The target was a DUF4926 domain-containing protein from Gemmataceae, possibly a single domain of it. Its modelled binding site lay mainly on β-strands and combined hydrophobic and charged side chains.

Target sequence: MHTLVAHTKFTFGDRVRFDSEVQKCNGTGEILAITVEVDGSINYLISVPDTEYLYAGILEEEIALLEKDE

Starting antibody Fv: VH: QVQLVQSGAEVKKPGSSVKVSCKASGGSLIFDAISWVRQAPGQGLEWMGRIFPILGKANYAQKFQGRVTITADKSTSTAYMELSSLRSEDTAVYYCARRHALYNAGLNGWDRAVWGQGTAVTVSS VL: DIQMTQSPSSLSASVGDRVTITCRASQSIDYRLSWYQQKPGKAPKLLIYAADNLASGVPSRFSGSGSGTDFTLTITSLQPEDFATYYCQQRKSKAKTFGQGTKVEIK

Predicted structure:
């Protein structure tokens, strides 16, 4: 059994806005998963309501929390 | 290339339940969206629901809410649809269908859209 | 759920004919409409996604058009293998509803 500890800017269920130049996509949605890569870097899986797709590989610097009104 | 193989035909009595399986071969379902569609004899297609296996979350058509449960077993690459409280009007062929669920700017998620062969379910006394 | 209405319910046509099938949504679905072909005893096959994009391997005689609430599938030179039932499906809402289908029969 192994334990992973990661310090992340965002967590599961956070409502966010993202604009990813790397993945060539943008939107607003909810954090569904967090990926820790072999080099320790963090990326996120985001669900956007009313879309056919899940958006993976979204970097922390590409994401902002939505304010209470949006 | 991923193919979907469904479980065999079933004959059921009213009031019982049926659980149809949909197994992926030649690949995994983890990053797919799996939908269930049925077709009564001589009738059109009816969408029942969809699951994202990576999340374990399903959405259902309003007509089936409360009677249908869609699940996925990632370890066996198999999706399931269970319909309860069966009636004669539930007699139909049940299909599963998949597409890629992850967004990719360079690839269309429908490129590998695939349907299973269908499972006939007959509900009769 | 969004209702999809196809027209006509059936039609008879000859090889070489131009065939047009329409689909109307009860509310705007933007461009989120798919078309499927189904032959007897077979699973449906995707023809068109996002209103006007041909799926891989689909002949160019098939085309889709429209947005909002009104959509059209066109076959520009009907071939023997095109006699089938065609369905539209909206994919805007959580419930991905189908139209009732259009049967294309040999005349």
């Amino acid at each position: 059994m192994h334990t992973l500890v990661a310090h992340t800017k965002f967590t599961f269920g956070d409502r966010v806005r993202f604009d990813s130049e790397v993945q060539k996509c943008n939107g607003t949605g909810e954090i569904l998963a967090i990926t820790v890569e072999v080099d320790g870097s963090i990326n996120y899986l985001i669900s956007v309501p009313d879309t056919e797709y899940l958006y993976a590989g979204i970097l922390e610097e590409e994401i902002a929390l939505l304010e209470k009104d949006e | 290339q991923v193919q979907l193989v469904q479980s065999g035909a079933e004959v059921k009595k009213p009031g019982s339940s049926v659980k149809v399986s949909c197994k992926a071969s030649g690949g995994s379902l983890i990053f797919d969206a799996i939908s269930w569609v049925r077709q009564a004899p001589g009738q059109g297609l009816e969408w029942m629901g969809r699951i994202f296996p990576i999340l374990g979350k399903a959405n259902y058509a309003q007509k089936f809410q409360g009677r249908v449960t869609i699940t996925a077993d990632k370890s066996t690459s198999t999706a399931y649809m269970e319909l309860s409280s069966l009636r004669s009007e539930d007699t139909a062929v049940y299909y599963c269908a998949r597409r890629h669920a992850l967004y990719n700017a360079g690839l269309n998620g429908w490129d590998r859209a695939v349907w299973g062969q269908g499972t006939a379910v007959t509900v009769s006394s | 759920d969004i209702q999809m209405t196809q027209s006509p319910s059936s039609l008879s046509a000859s090889v070489g004919d131009r065939v047009t099938i329409t689909c109307r949504a009860s509310q705007s679905i933007d461009y989120r409409l798919s078309w499927y072909q189904q032959k007897p005893g077979k699973a449906p096959k995707l023809l068109i996604y996002a209103a006007d994009n041909l799926a891989s391997g689909v002949p160019s005689r098939f085309s889709g058009s429209g947005s909002g609430t009104d959509f059209t599938l066109t076959i520009t030179s009907l071939q023997p293998e095109d006699f089938a039932t065609y369905y539209c499906q909206q994919r805007k809402s959580k419930a991905k509803t189908f139209g009732q289908g259009t049967k294309v029969e040999i005349k």

All structures and outcomes here were computed predictions, not experimental measurements. The prefixes H: and L: mark the binder's heavy and light chains, each numbered sequentially, and unprefixed residues belong to the target.

At the start, H:Ala101 and H:Tyr103 in CDR-H3 formed backbone hydrogen bonds with Leu54, against which H:Phe52 and H:Leu102 packed. H:Arg99 and L:Arg91 made salt bridges with Glu52. Each candidate was built on and compared with the best design so far, called the reference.

The first candidate carried H:W110S, replacing a CDR-H3 tryptophan that grazed Tyr53. Set against the reference, it was a weaker predicted binder. The serine also grazed Tyr53, and L:Lys94 gained contact with Pro49, so the contacts did not explain the loss.

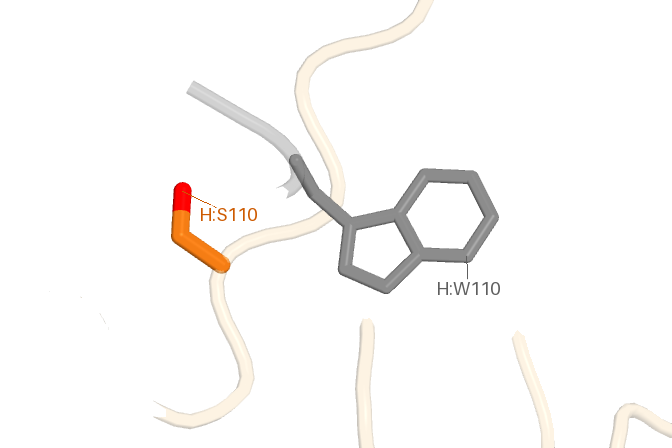
H:W110S is shown with the old binder laid onto the new pose, the old side chain gray and the new orange, and no target residue (otherwise blue) close enough to draw. These views use one predicted model apiece and draw its polar contacts as dashes; some don't hold up in repeat predictions, and the text doesn't count them.

H:D32S, H:W110P and L:R91S together replaced a CDR-H1 aspartate without stable contacts, the tryptophan near Tyr53 and the CDR-L3 arginine paired with Glu52. Carrying these edits, the binder was expected to attach about as firmly, and the reference stood. None of the new residues held a contact, and H:Tyr103 lost its hydrogen bond to the Lys24 backbone. H:Arg50 gained a salt bridge with Glu52, perhaps compensating for L:Arg91.

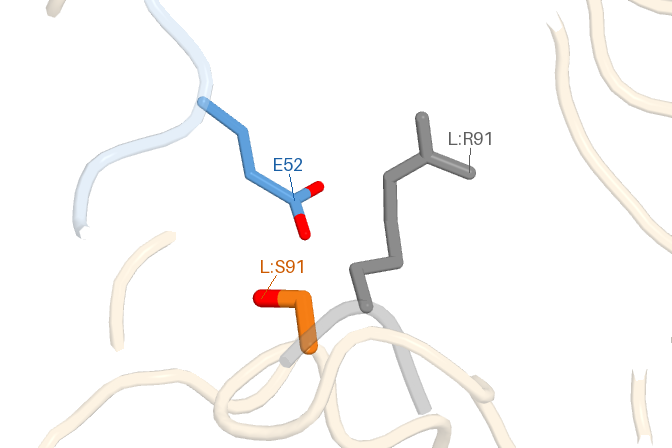
L:R91S is shown with Glu52.

H:N108P changed a CDR-H3 asparagine that had no lasting contact. The prediction read as probably no real difference in affinity, and the edit was not kept. The proline only brushed Tyr53, suggesting a peripheral position.

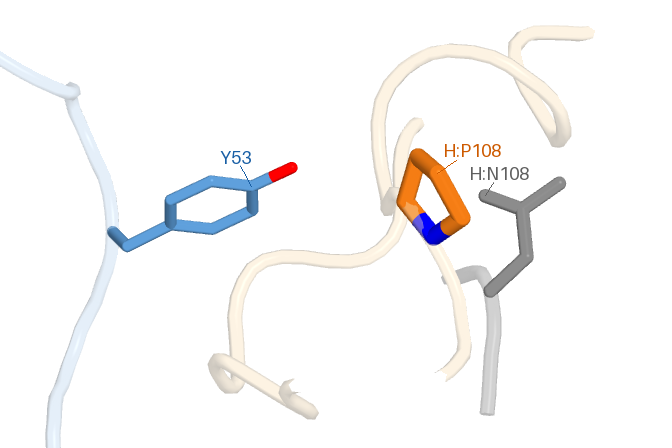
H:N108P is shown with Tyr53.

H:L55V, H:N108V and L:R91Y altered the CDR-H2 leucine resting on Leu32, the same asparagine and the arginine bridging to Glu52. With these in place, the target was engaged worse than by the reference in the model. H:Val55 still met Leu32, H:Val108 stayed free, and L:Tyr91 hardly reached Glu52, which again paired with H:Arg50. Because losing L:Arg91 had been tolerated earlier, the missing bridge alone seemed an insufficient explanation.

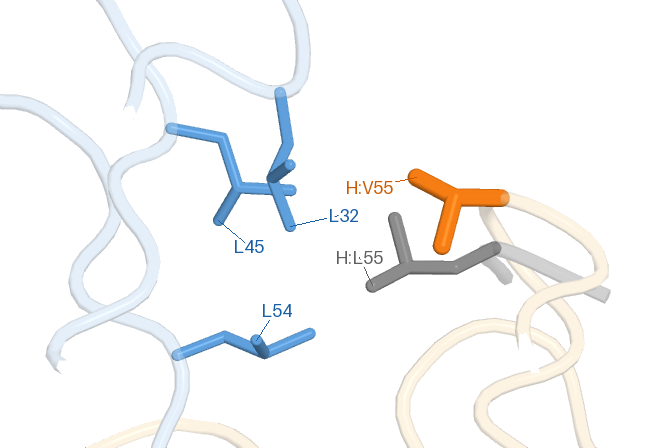
H:L55V is shown with Leu32, Leu45 and Leu54.

H:F52H, H:L102F and H:W110N replaced both side chains packed against Leu54 and the tryptophan near Tyr53. In short, the prediction was likely worse binding. No reliable pose emerged. Disturbed hydrophobic packing around Leu54 was a plausible cause, although no edit was isolated.

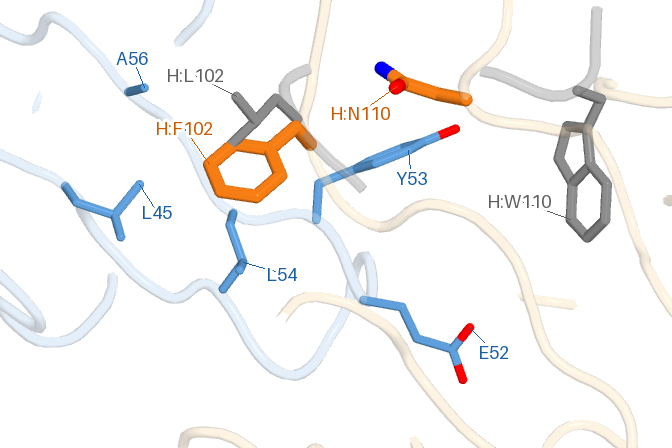
H:L102F and H:W110N are shown with Leu45, Glu52, Tyr53, Leu54 and Ala56.

H:Y103E replaced the tyrosine that lay against Cys25, Tyr53 and Tyr55 and hydrogen-bonded to the backbones of Lys24 and Leu54. As modelled, it probably left the binder holding the target far less tightly. The complex could not be placed with confidence. A charged carboxylate was presumably a poor substitute for a ring on this largely aromatic patch.

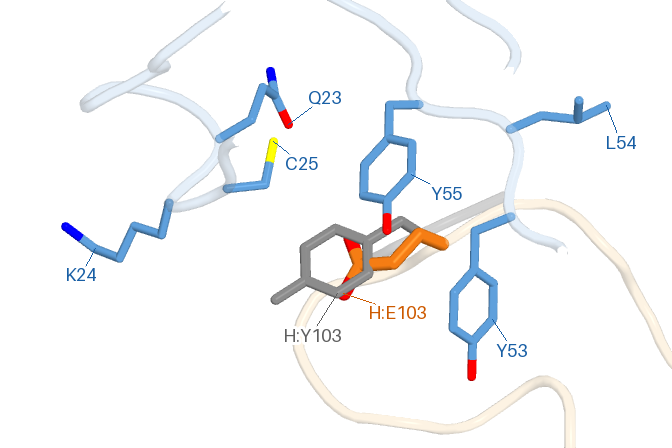
H:Y103E is shown with Lys24, Cys25, Tyr53, Leu54 and Tyr55.

H:I54L, H:L102F and L:R91N changed a CDR-H2 isoleucine skirting Leu45 and Leu54, the leucine on Leu54 and the arginine at Glu52. Against the reference, this candidate was a weaker predicted binder. H:Phe102 spread over Leu45, Leu54 and Ala56, while H:Leu54 and L:Asn91 made only marginal contact and H:Tyr103 lost its bond to Lys24. The larger ring may have displaced the loop, but the edits could not be separated.

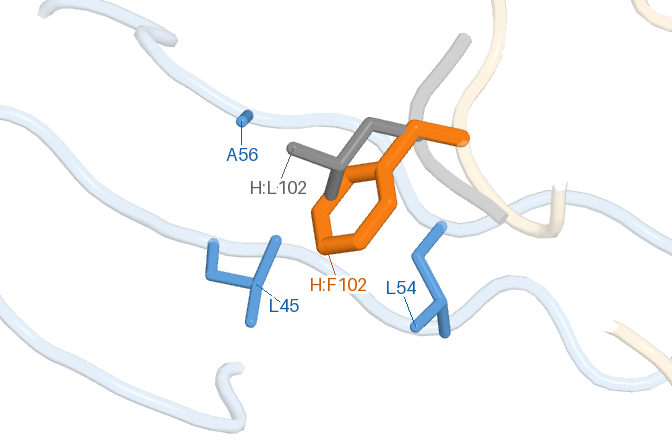
H:L102F is shown with Leu45, Leu54 and Ala56.

H:A33I and H:K57E altered CDR-H1 and CDR-H2 residues without stable contacts, while the accompanying H:A105P replaced a CDR-H3 alanine lying against Lys24. Carrying all three, the binder was expected to attach more firmly, and it became the reference. H:Ile33 grazed Glu52, H:Pro105 brushed Gln23 and Lys24, and H:Glu57 remained free. H:Phe31 now packed against Leu54, while L:Arg91 stopped packing against Glu52. Fuller burial of Leu54 or a stiffer CDR-H3 may have helped, though no single edit could be credited.

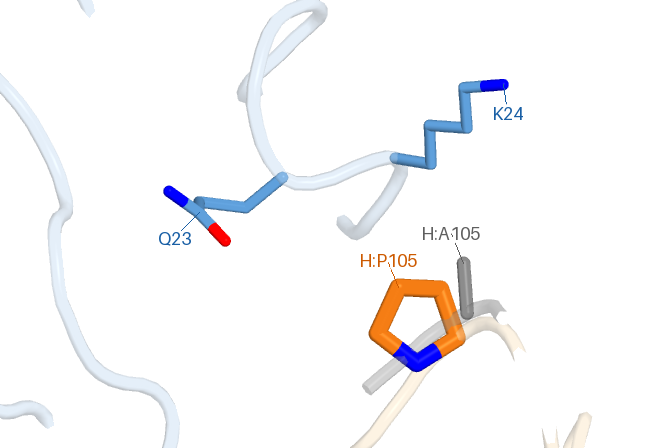
H:A105P is shown with Gln23 and Lys24.

H:F52P exchanged the CDR-H2 phenylalanine on Leu54 for proline. The prediction read as a probable loss in affinity. Proline made no lasting contact, suggesting that the ring was needed to cover Leu54.

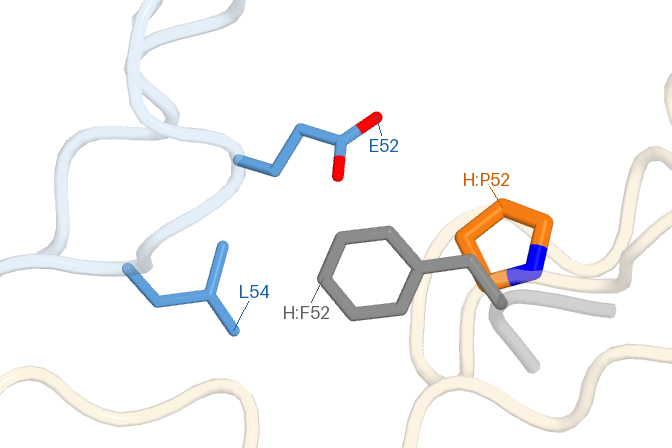
H:F52P is shown with Glu52 and Leu54.

H:A101E replaced the alanine that both sat against Leu54 and paired with its backbone. With it in place, modelled engagement was far worse than for the reference. No dependable pose was obtained. Such a close backbone approach probably left little room for a long acidic side chain, especially near Glu52.

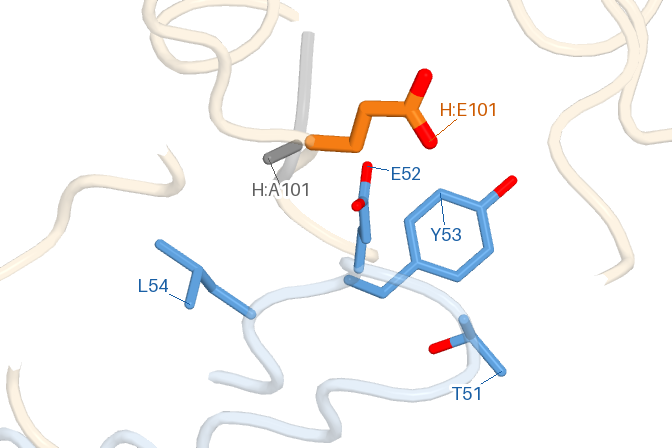
H:A101E is shown with Thr51, Glu52, Tyr53 and Leu54.

H:L102S, H:Y103F and H:P105D changed the leucine on Leu54, the tyrosine on Cys25, Tyr53 and Tyr55, and the proline near Gln23 and Lys24. In brief, much worse binding was predicted. The pose shifted: H:Ser102 paired with the backbones of Glu52 and Leu54, H:Phe103 moved onto Leu54 and Ala56, and H:Asp105 hydrogen-bonded to Tyr55. H:Asn104 also gained bonds, but H:Arg99, H:Ala101 and L:Arg32 lost theirs to the backbones of Glu52, Leu54 and Asp50, respectively. The loop had apparently slipped into a less favorable register.

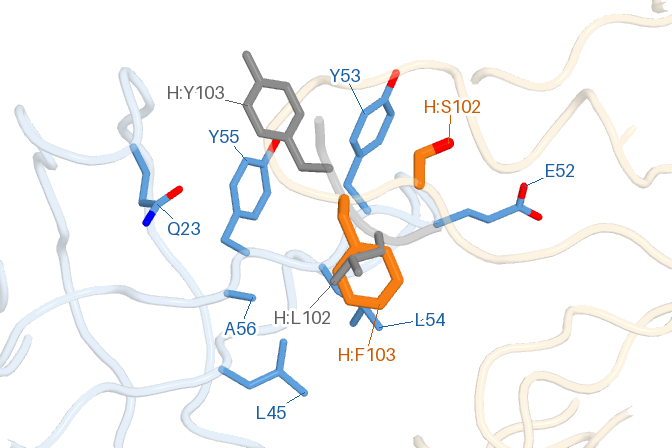
H:Y103F and H:L102S are shown with Glu52, Tyr53, Leu54, Tyr55 and Ala56.

H:R50T, H:F52I and H:R99K replaced the CDR-H2 arginine now bridging to Glu52, the ring on Leu54, and the CDR-H3 arginine that bonded to the Thr51 and Glu52 backbones and lay along Glu52 and Tyr53. By the computation, they probably left the binder holding less tightly. H:Thr50 and H:Ile52 had no stable contacts, and H:Lys99 kept only the Glu52 backbone bond. New packing of H:Ile33 against Glu52 apparently could not offset the shorter reach of these side chains.

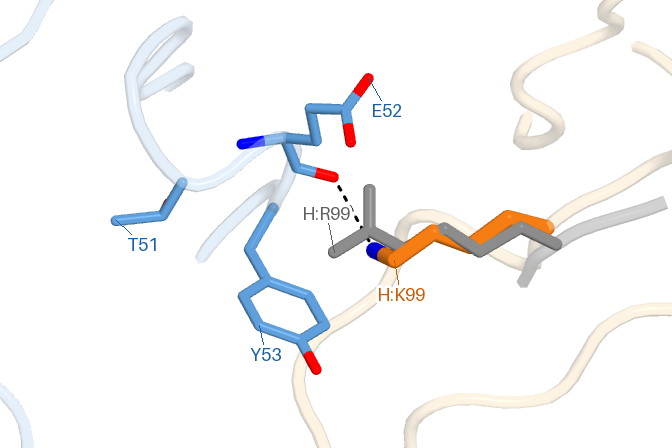
H:R99K is shown with Thr51, Glu52 and Tyr53.

L:R32K changed a CDR-L1 arginine hydrogen-bonded to the Asp50 backbone. Set against the reference, this candidate was a stronger predicted binder and replaced it. Lysine kept the bond and added a salt bridge with Asp50, probably because its shorter side chain placed the charge nearer the carboxylate.

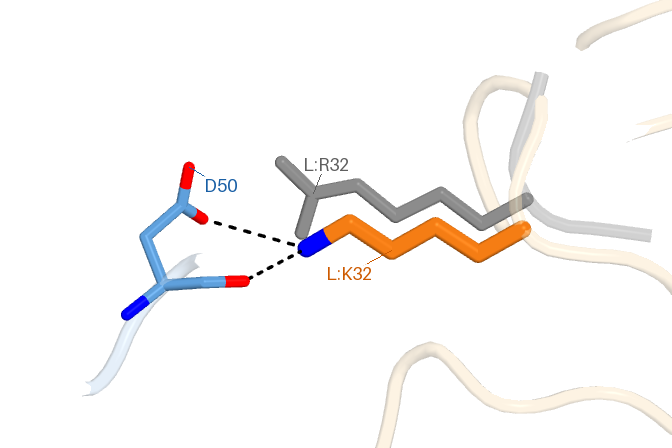
L:R32K is shown with Asp50.

H:R99I replaced the arginine spanning Thr51, Glu52 and Tyr53. Carrying it, the binder was expected to attach less firmly. Isoleucine held no contact, and H:Arg50 lost its bridge to Glu52, although L:Arg91 gained one and L:Lys32 packed against Asp50. Consistent with the earlier H:R99K candidate, the position seemed to require arginine's length and multiple hydrogen-bond donors.

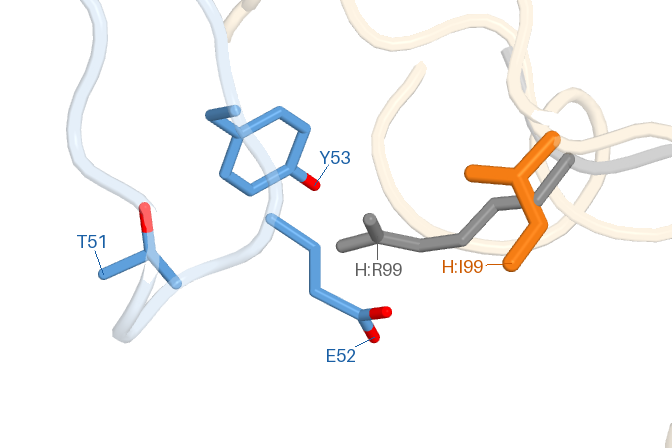
H:R99I is shown with Thr51, Glu52 and Tyr53.

H:A113V, L:D30G and L:K94L altered residues in CDR-H3, CDR-L1 and CDR-L3 that lacked stable contacts. With these in place, the target was predicted to be engaged about as well as by the reference, which was retained. The new residues also stayed off the target, probably explaining the tolerance, although H:Arg99 no longer packed against Tyr53.

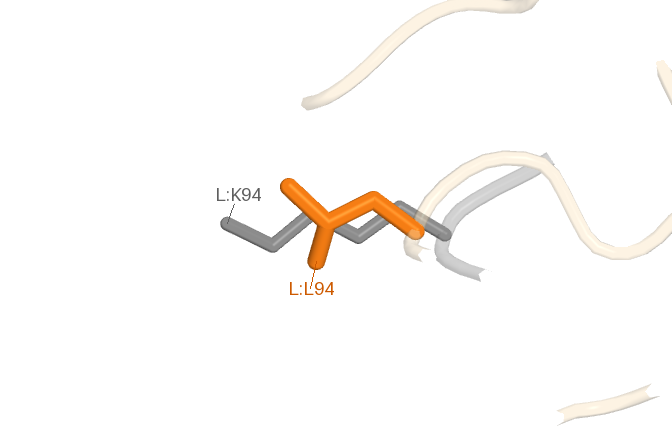
L:K94L is shown with no target residue close enough to draw.

The best design overall carried H:A33I, H:K57E, H:A105P and L:R32K. Its predicted binding was far better than that of the starting Fv, and its interface was modelled with moderate confidence.

Final sequence: VH: QVQLVQSGAEVKKPGSSVKVSCKASGGSLIFDIISWVRQAPGQGLEWMGRIFPILGEANYAQKFQGRVTITADKSTSTAYMELSSLRSEDTAVYYCARRHALYNPGLNGWDRAVWGQGTAVTVSS VL: DIQMTQSPSSLSASVGDRVTITCRASQSIDYKLSWYQQKPGKAPKLLIYAADNLASGVPSRFSGSGSGTDFTLTITSLQPEDFATYYCQQRKSKAKTFGQGTKVEIK

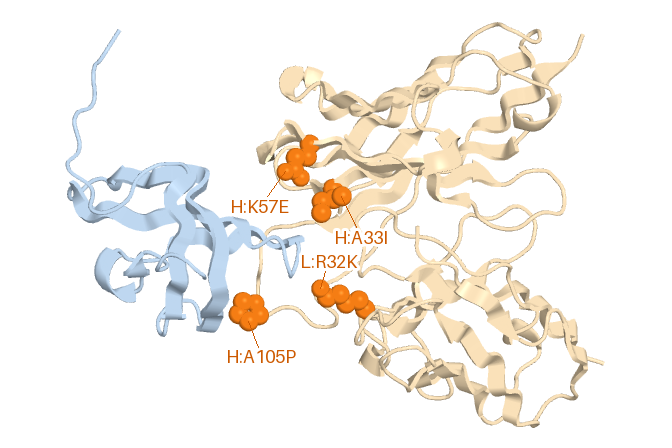
The final complex is shown with the target pale blue, the binder pale orange and the side chains that differ from the start as orange spheres.

For this target, the predictions favored a CDR-H3 paired with the Leu54 backbone, with a small H:Ala101 and an aromatic H:Tyr103 over Cys25, Tyr53 and Tyr55, flanked by H:Trp110 on Tyr53. They favored hydrophobic cover for Leu54 and Leu32, supplied by H:Phe31, H:Phe52, H:Ile54, H:Leu55 and H:Leu102. The acidic stretch suited basic partners: H:Arg99 along the Thr51 and Glu52 backbones, H:Arg50 and L:Lys96 at the Glu52 carboxylate, and L:Lys32 at Asp50. The predictions argued most strongly against glutamate in place of H:Ala101 or H:Tyr103 and against edits that shifted the CDR-H3 register, and they also disfavored giving up the ring of H:Phe52 or the reach of H:Arg99.